Side-chain preferences of a minibinder against a RelE/ParE family toxin

The target is a RelE/ParE family toxin from a type II toxin-antitoxin system of Actinomycetota. The site considered here is a largely helical surface bordered by a strand and a short stretch of loop.

Target sequence: MGRGRGRIAQPLSVTRRVIIRPAAEQDITDAVDWYAGRAPEQIGRFLDELAAAVTRSAESPRLFRTVHREVRRAALRVFPYFVWFVLDDDADLVRVIAVTHYRRDPAVVRSRLEG

The starting design is a helical minibinder of 63 residues: MPSRSEILFALNSLVLKRFLERGMSREDAREFMESAMEDLERRAGASPEERAEYERRFREILA

Backbone model:
Amino acid sequence: MGRGRGRIAQPLSVTRRVIIRPAAEQDITDAVDWYAGRAPEQIGRFLDELAAAVTRSAESPRLFRTVHREVRRAALRVFPYFVWFVLDDDADLVRVIAVTHYRRDPAVVRSRLEG
Amino acid sequence: MPSRSEILFALNSLVLKRFLERGMSREDAREFMESAMEDLERRAGASPEERAEYERRFREILA
Repeated sequence: MGRGRGRIAQPLSVTRRVIIRPAAEQDITDAVDWYAGRAPEQIGRFLDELAAAVTRSAESPRLFRTVHREVRRAALRVFPYFVWFVLDDDADLVRVIAVTHYRRDPAVVRSRLEG
Repeated sequence: MPSRSEILFALNSLVLKRFLERGMSREDAREFMESAMEDLERRAGASPEERAEYERRFREILA
């Protein structure tokens, strides 16, 4: 990325993209709907912790070992949710494929890998 | 790599867009936006430049 004698010698920058797949987007809005009806004051904190988990996943994906094929899992610190993601090394890309409550059957995540 | 505030902004935008699609009032959407902007500043450390950009993008969603 501009390291060494490249034409654009830029500062070290790891440009790892993050994409949230549509099914994971729906998971997120479903979770927020649940909090909106039960504890709306927690929505901001939930989204912040989710962002932190996605950030950690994008910064250091290898700290999260694979749990099924190429899928990795990061837990939120306070909320009982997992962020499920896949690291695509070729594209320097983290794809968030699911956001599920701890009690959700992980089979739903496996079905999304075909996608 | 996107910053924590960029990721948090994207998540709040997603939620706002979905709730607007489901009939959230513009008054409630503005309240949501104001709360999200506070979180971006206080929780995610958005710089003044980032904050100004996020506010502009939220207002585009509301337009």

All structures and binding outcomes described here come from computational prediction, not from measurement.

At the start, the binder's first helix supplies most of the interface. Its Ile7, Leu8, Leu11, Leu14, Val15 and Phe19 lie along a mostly nonpolar surface that includes target Ile28, Val32, Leu47, Leu50, Ala51 and Val54. Binder Arg4, Arg18 and Arg22 form salt bridges with target Asp48, Glu25 and Asp33, respectively. Each variant is made from the best design so far and compared with it, and its swaps are kept only if the prediction improves.

R4S+L8Y+L14F+R22Y gives a large predicted loss of affinity. The swaps remove the arginines paired with target Asp48 and Asp33 and put aromatic rings in place of two interface leucines. The variant cannot be placed reliably on the target, so no single swap can be blamed.

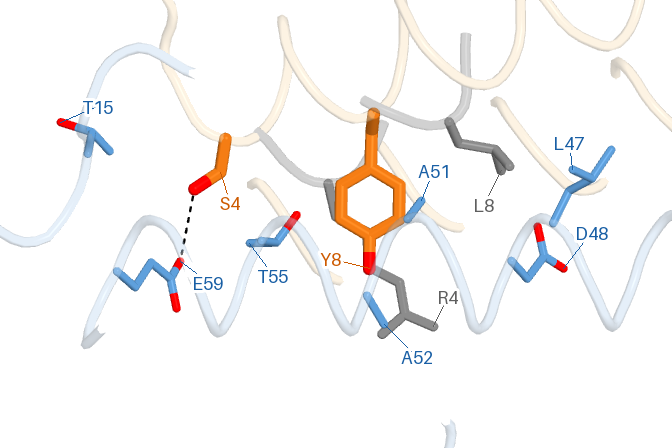
L8Y and R4S near target Leu47, Asp48, Ala51 and Ala52, with old side chains in gray, new ones in orange and target residues in blue. Throughout, dashed lines are the polar contacts of just the one model drawn; a bond that most other predictions lack is treated as absent in the text.

P2R+I7L+L8V+L14K is expected to reduce affinity sharply. Binder Pro2 originally touches target Val18, Ile7 and Leu8 flank target Ala51, and Leu14 rests against target Glu25, Ile28 and Thr29. A charged lysine may suit that last patch poorly, but the binding mode is too uncertain to tell.

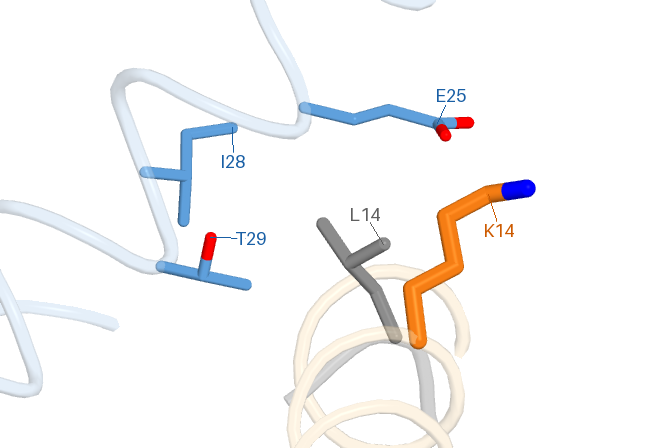
L14K beside target Glu25, Ile28 and Thr29, with the variant laid onto the earlier design's pose.

R4F+L14M+R22E brings a predicted loss. Binder Phe4 contacts target Ala51 and Ala52 but gives up the salt bridge to Asp48, while Met14 keeps the leucine's partners. Binder Glu22 puts a negative charge beside target Asp33, a plausible penalty. New salt bridges form elsewhere, but binder Met1 loses its contacts.

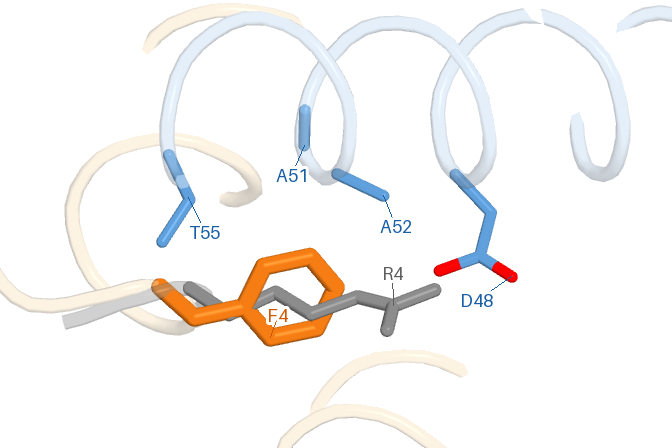
R4F among target Asp48, Ala51, Ala52 and Thr55.

For R4Y+L14Q+V15A, the predicted loss is large, and no dependable bound arrangement emerges. The variant removes the charge facing target Asp48, makes binder position 14 polar and shortens the valine that reaches target Val32 and Leu47. Any of these could contribute.

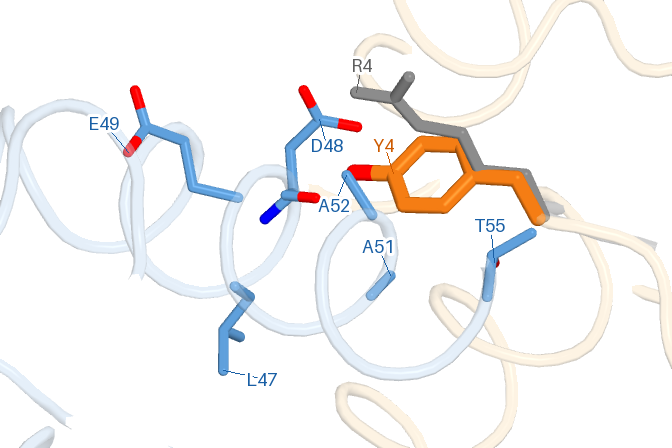
R4Y near target Asp48, Ala51 and Ala52, with the variant superimposed on the earlier design's pose.

M1H is expected to enhance affinity greatly. In the binder's N-terminal loop, Met1 lies against target Ala58 and Glu59, and histidine keeps both contacts while adding target Arg16. Its polar ring may suit this charged edge of the site better than methionine does. This variant becomes the best design so far.

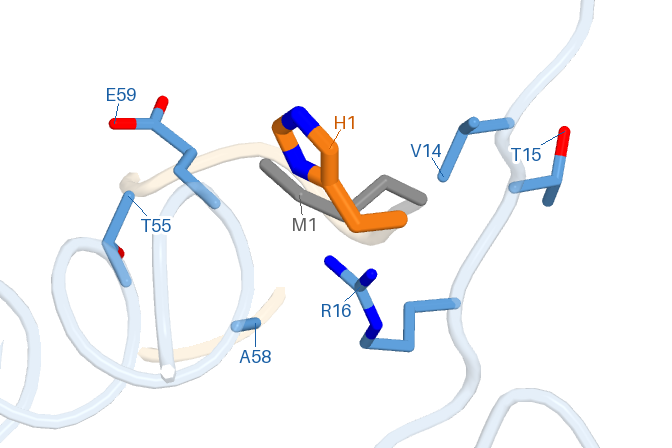
M1H with target Arg16, Ala58 and Glu59.

R43T leads to a predicted loss. On the binder's second helix, Arg43 touches target Asp48 but also sits near the positive charge of target Arg45. Threonine removes that apparent repulsion and hydrogen bonds to Asp48, so the contacts do not readily explain the result.

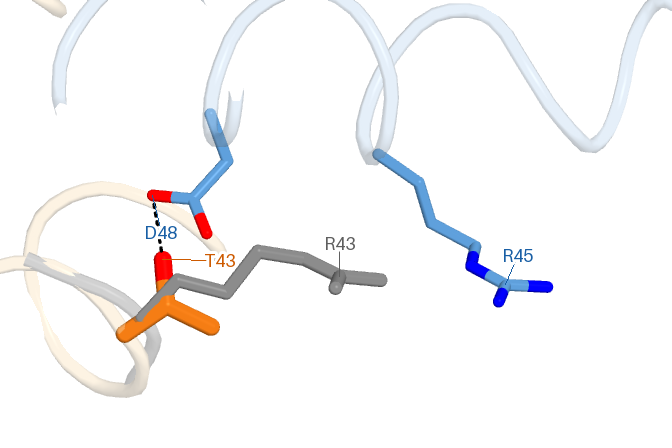
R43T opposite target Arg45 and Asp48.

P2T+R4E+N12Y yields a predicted gain, and all three swaps are carried forward. Binder Thr2 retains proline's contact with target Val18 and adds hydrogen bonds to target Thr15 and the Val18 backbone, as its free backbone NH and hydroxyl allow. Binder Tyr12 settles against target Leu47, which asparagine only grazes. Binder Glu4 leaves target Asp48 and Ala52 for Thr55, and binder Arg43 takes over the Asp48 salt bridge. The new bonds and packing plausibly help, although their shares cannot be separated.

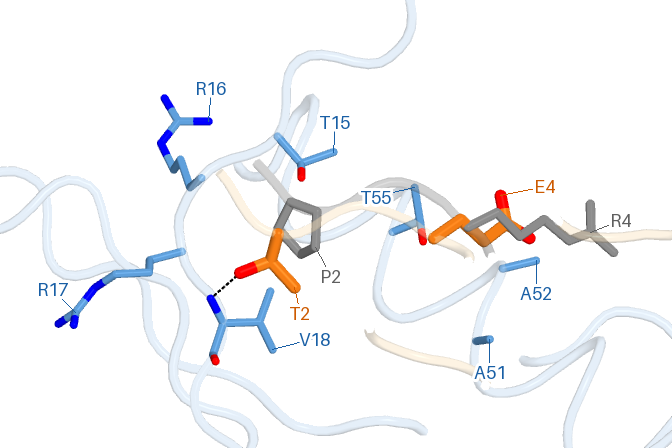
R4E and P2T with target Thr15, Arg16, Val18 and Thr55.

With E4Q+L8Y+D39E, affinity is expected to fall steeply. Binder Gln4 still touches target Thr55, and Glu39 no longer sits steadily beside the like charge of target Asp48. Binder Tyr8, however, contacts target Asp48 and Ala51 where leucine covers Leu47 and Ala51, which suggests a cost in hydrophobic packing.

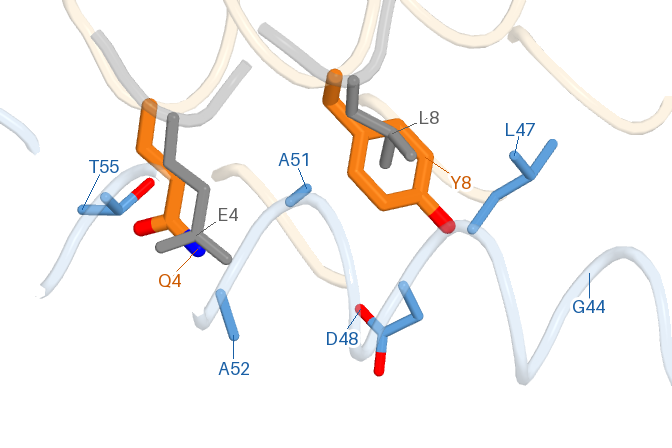
L8Y and E4Q near target Leu47, Asp48, Ala51 and Thr55.

L8F alone produces a large predicted loss. Like tyrosine, phenylalanine trades target Leu47 for Asp48 while staying on Ala51. A ring without a hydroxyl is therefore enough to cause a drop, and the likely reason is that a broad, flat side chain fits here less well than leucine.

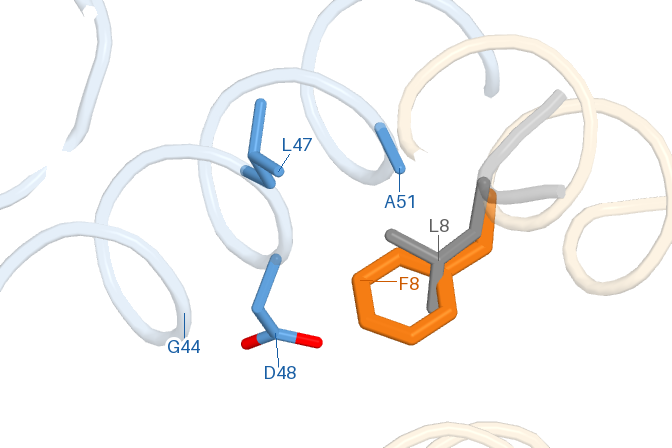
L8F beside target Gly44, Leu47, Asp48 and Ala51.

Y12R is expected to reduce affinity markedly. Binder Arg12 still reaches target Leu47 and even gains a salt bridge with target Asp48. Tyrosine presumably covers the leucine better, and an ion pair, which must compete with water, need not make up the difference.

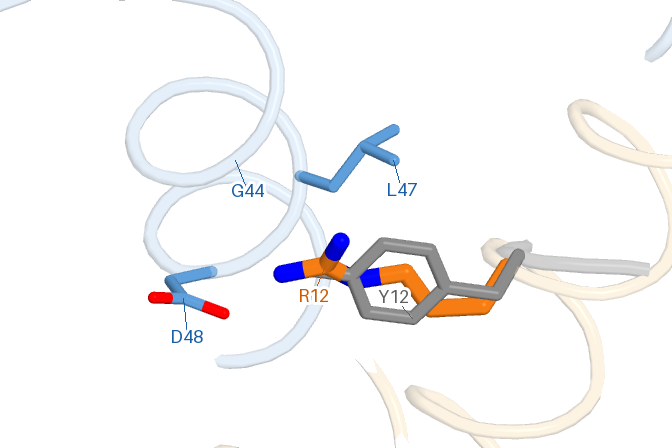
Y12R with target Gly44, Leu47 and Asp48.

E4N+L8I+L11A+L14F results in a large predicted loss. Three binder leucines change together, including Leu11, whose replacement by alanine removes much of the side chain facing target Leu50 and Ala51. Disrupted packing is a reasonable guess, but there is no trustworthy pose against which to check it.

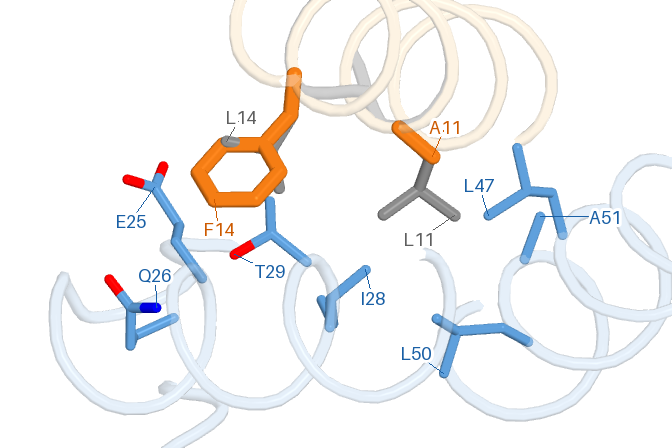
L11A and L14F near target Ile28, Thr29, Leu50 and Ala51, with the variant overlaid on the earlier design's pose.

L8V+L11V+V15A+R18K is expected to reduce affinity. Binder Val8 loses target Leu47, Val11 exchanges target Ala51 for Leu47, and Ala15 keeps its partners with a smaller side chain. Binder Lys18 preserves the salt bridge that Arg18 now makes with target Asp33. The shortened nonpolar residues probably fill the interface less completely.

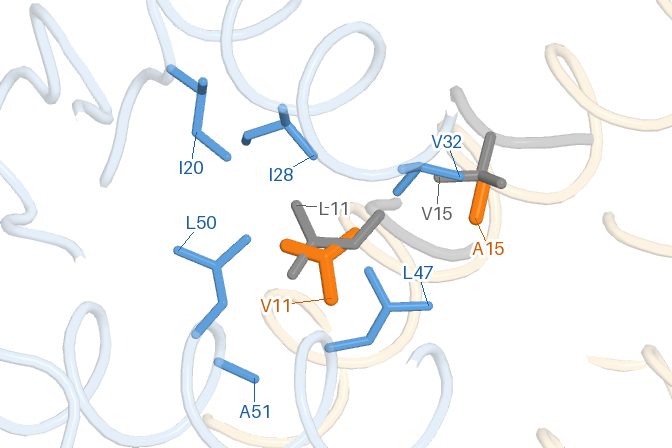
L11V and V15A against target Val32, Leu47, Leu50 and Ala51.

A large predicted loss follows from L11Q. Glutamine keeps leucine's contacts with target Leu50 and Ala51 and hydrogen bonds to the target backbone at Leu47 and Ala51. Yet binder Ile7 loses target Thr55, and binder Leu14 loses target Ile28 and Thr29. A polar amide in this nonpolar patch appears to unsettle packing along the helix.

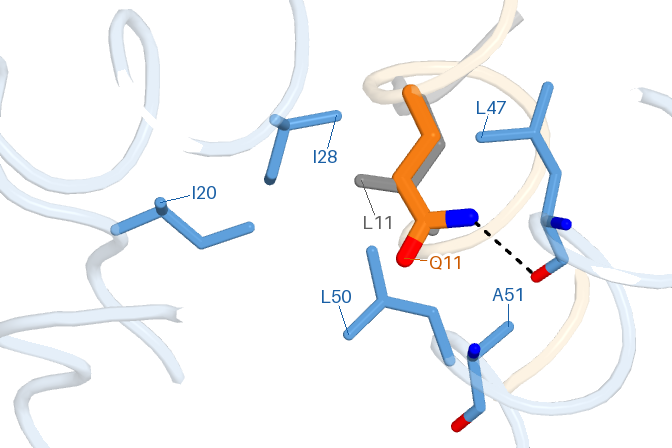
L11Q among target Ile28, Leu47, Leu50 and Ala51.

E4L+Y12L+R18A is expected to reduce affinity substantially. Binder Leu4 moves from target Thr55 to Ala51, Leu12 scarcely reaches target Leu47, and Ala18 keeps target Thr29 but cannot pair with Asp33. The result is consistent with a need for the tyrosine ring, though the lost salt bridge may also matter.

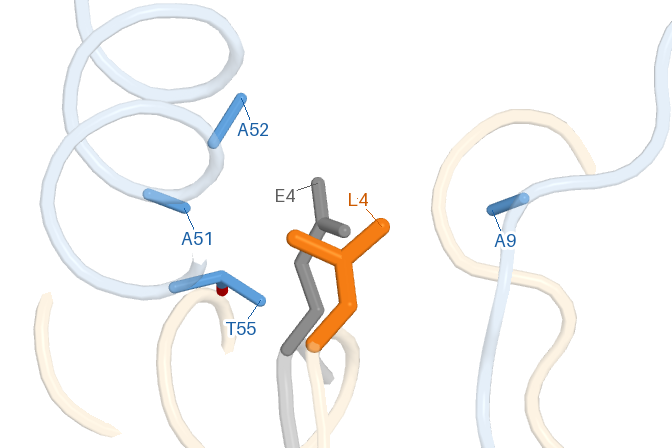
E4L near target Ala51, Ala52 and Thr55.

R22K+E38A+R57E leaves predicted affinity essentially unchanged and is not kept. Binder Lys22 maintains the salt bridge with target Asp33, suggesting that either positive side chain serves. Binder positions 38 and 57, on the second and third helices, make no lasting contact with the target before or after.

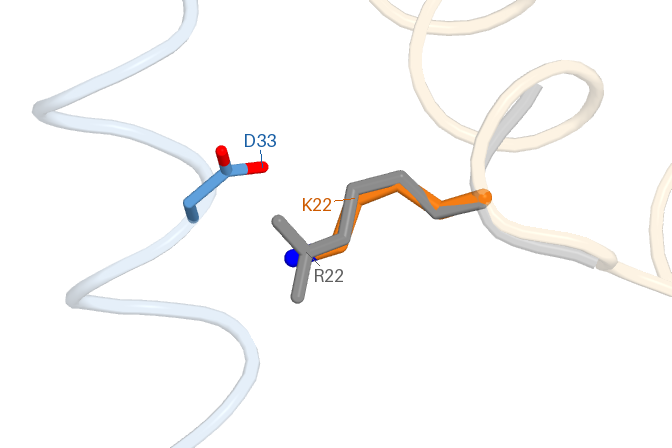
R22K facing target Asp33.

E4S+L8K+F19L gives a predicted loss. Binder Ser4 only brushes target Thr55 and Ser13, and Leu19 keeps target Val32 but loses the phenylalanine's reach to Ala36 and Ile43. Binder Lys8 retains target Leu47 and Ala51 and adds a salt bridge with Asp48. Thinner packing may be responsible, but the effects are not isolated.

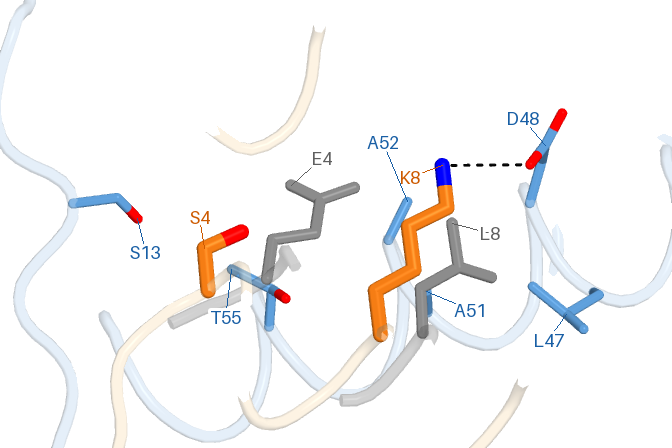
L8K and E4S with target Leu47, Asp48, Ala51 and Thr55.

S3T+R22K+R30L+R43T is expected to enhance affinity, and its swaps are retained. Binder Lys22 stays paired with target Asp33, while Thr43 touches target Asp48 without arginine's salt bridge. Binder Thr3 loses serine's faint contact with target Thr15, and position 30 has no stable target partner in either form. These contacts do not explain the gain. R43T alone brings a predicted loss in an earlier background, so either its effect depends on context or the other swaps outweigh it.

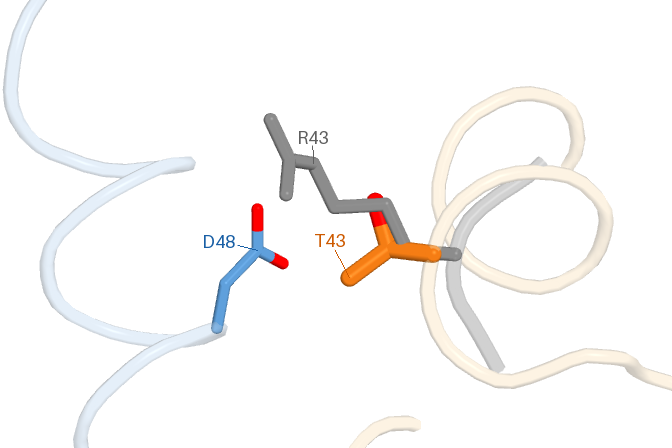
R43T beside target Asp48.

This variant is the best design overall, with a large predicted gain in affinity over the start and a confidently modelled interface. It carries M1H+P2T+S3T+R4E+N12Y+R22K+R30L+R43T.

Final sequence: HTTESEILFALYSLVLKRFLEKGMSREDALEFMESAMEDLERTAGASPEERAEYERRFREILA

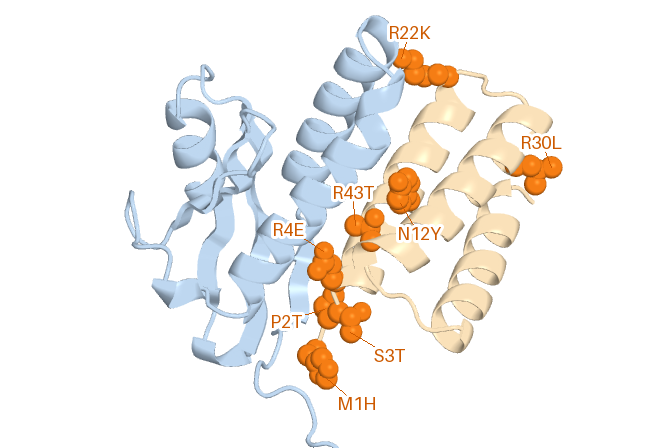
The whole final complex, with the target in pale blue, the binder in pale orange and side chains that differ from the start as orange spheres.

Against this target, the predictions favor a helix that presents a continuous nonpolar face of Ile7, Leu8, Leu11, Leu14, Val15 and Phe19. Single swaps give the firmest support to leucine at binder position 8, over target Leu47 and Ala51, leucine at 11, over target Leu50 and Ala51, and tyrosine at 12, also on target Leu47. Evidence for the rest of the face comes only from combined swaps. At the edges, the favored designs have histidine at binder position 1, a threonine at 2 that hydrogen bonds to the target backbone around Val18, and positive side chains at 18 and 22 facing target Asp33.

The predictions disfavor aromatic rings at binder position 8, a polar amide at 11 and arginine at 12. Less directly, they argue against shrinking the nonpolar face or placing an acid at 22. In these models, an added salt bridge or hydrogen bond does not appear to compensate for poorer packing at the center of the site.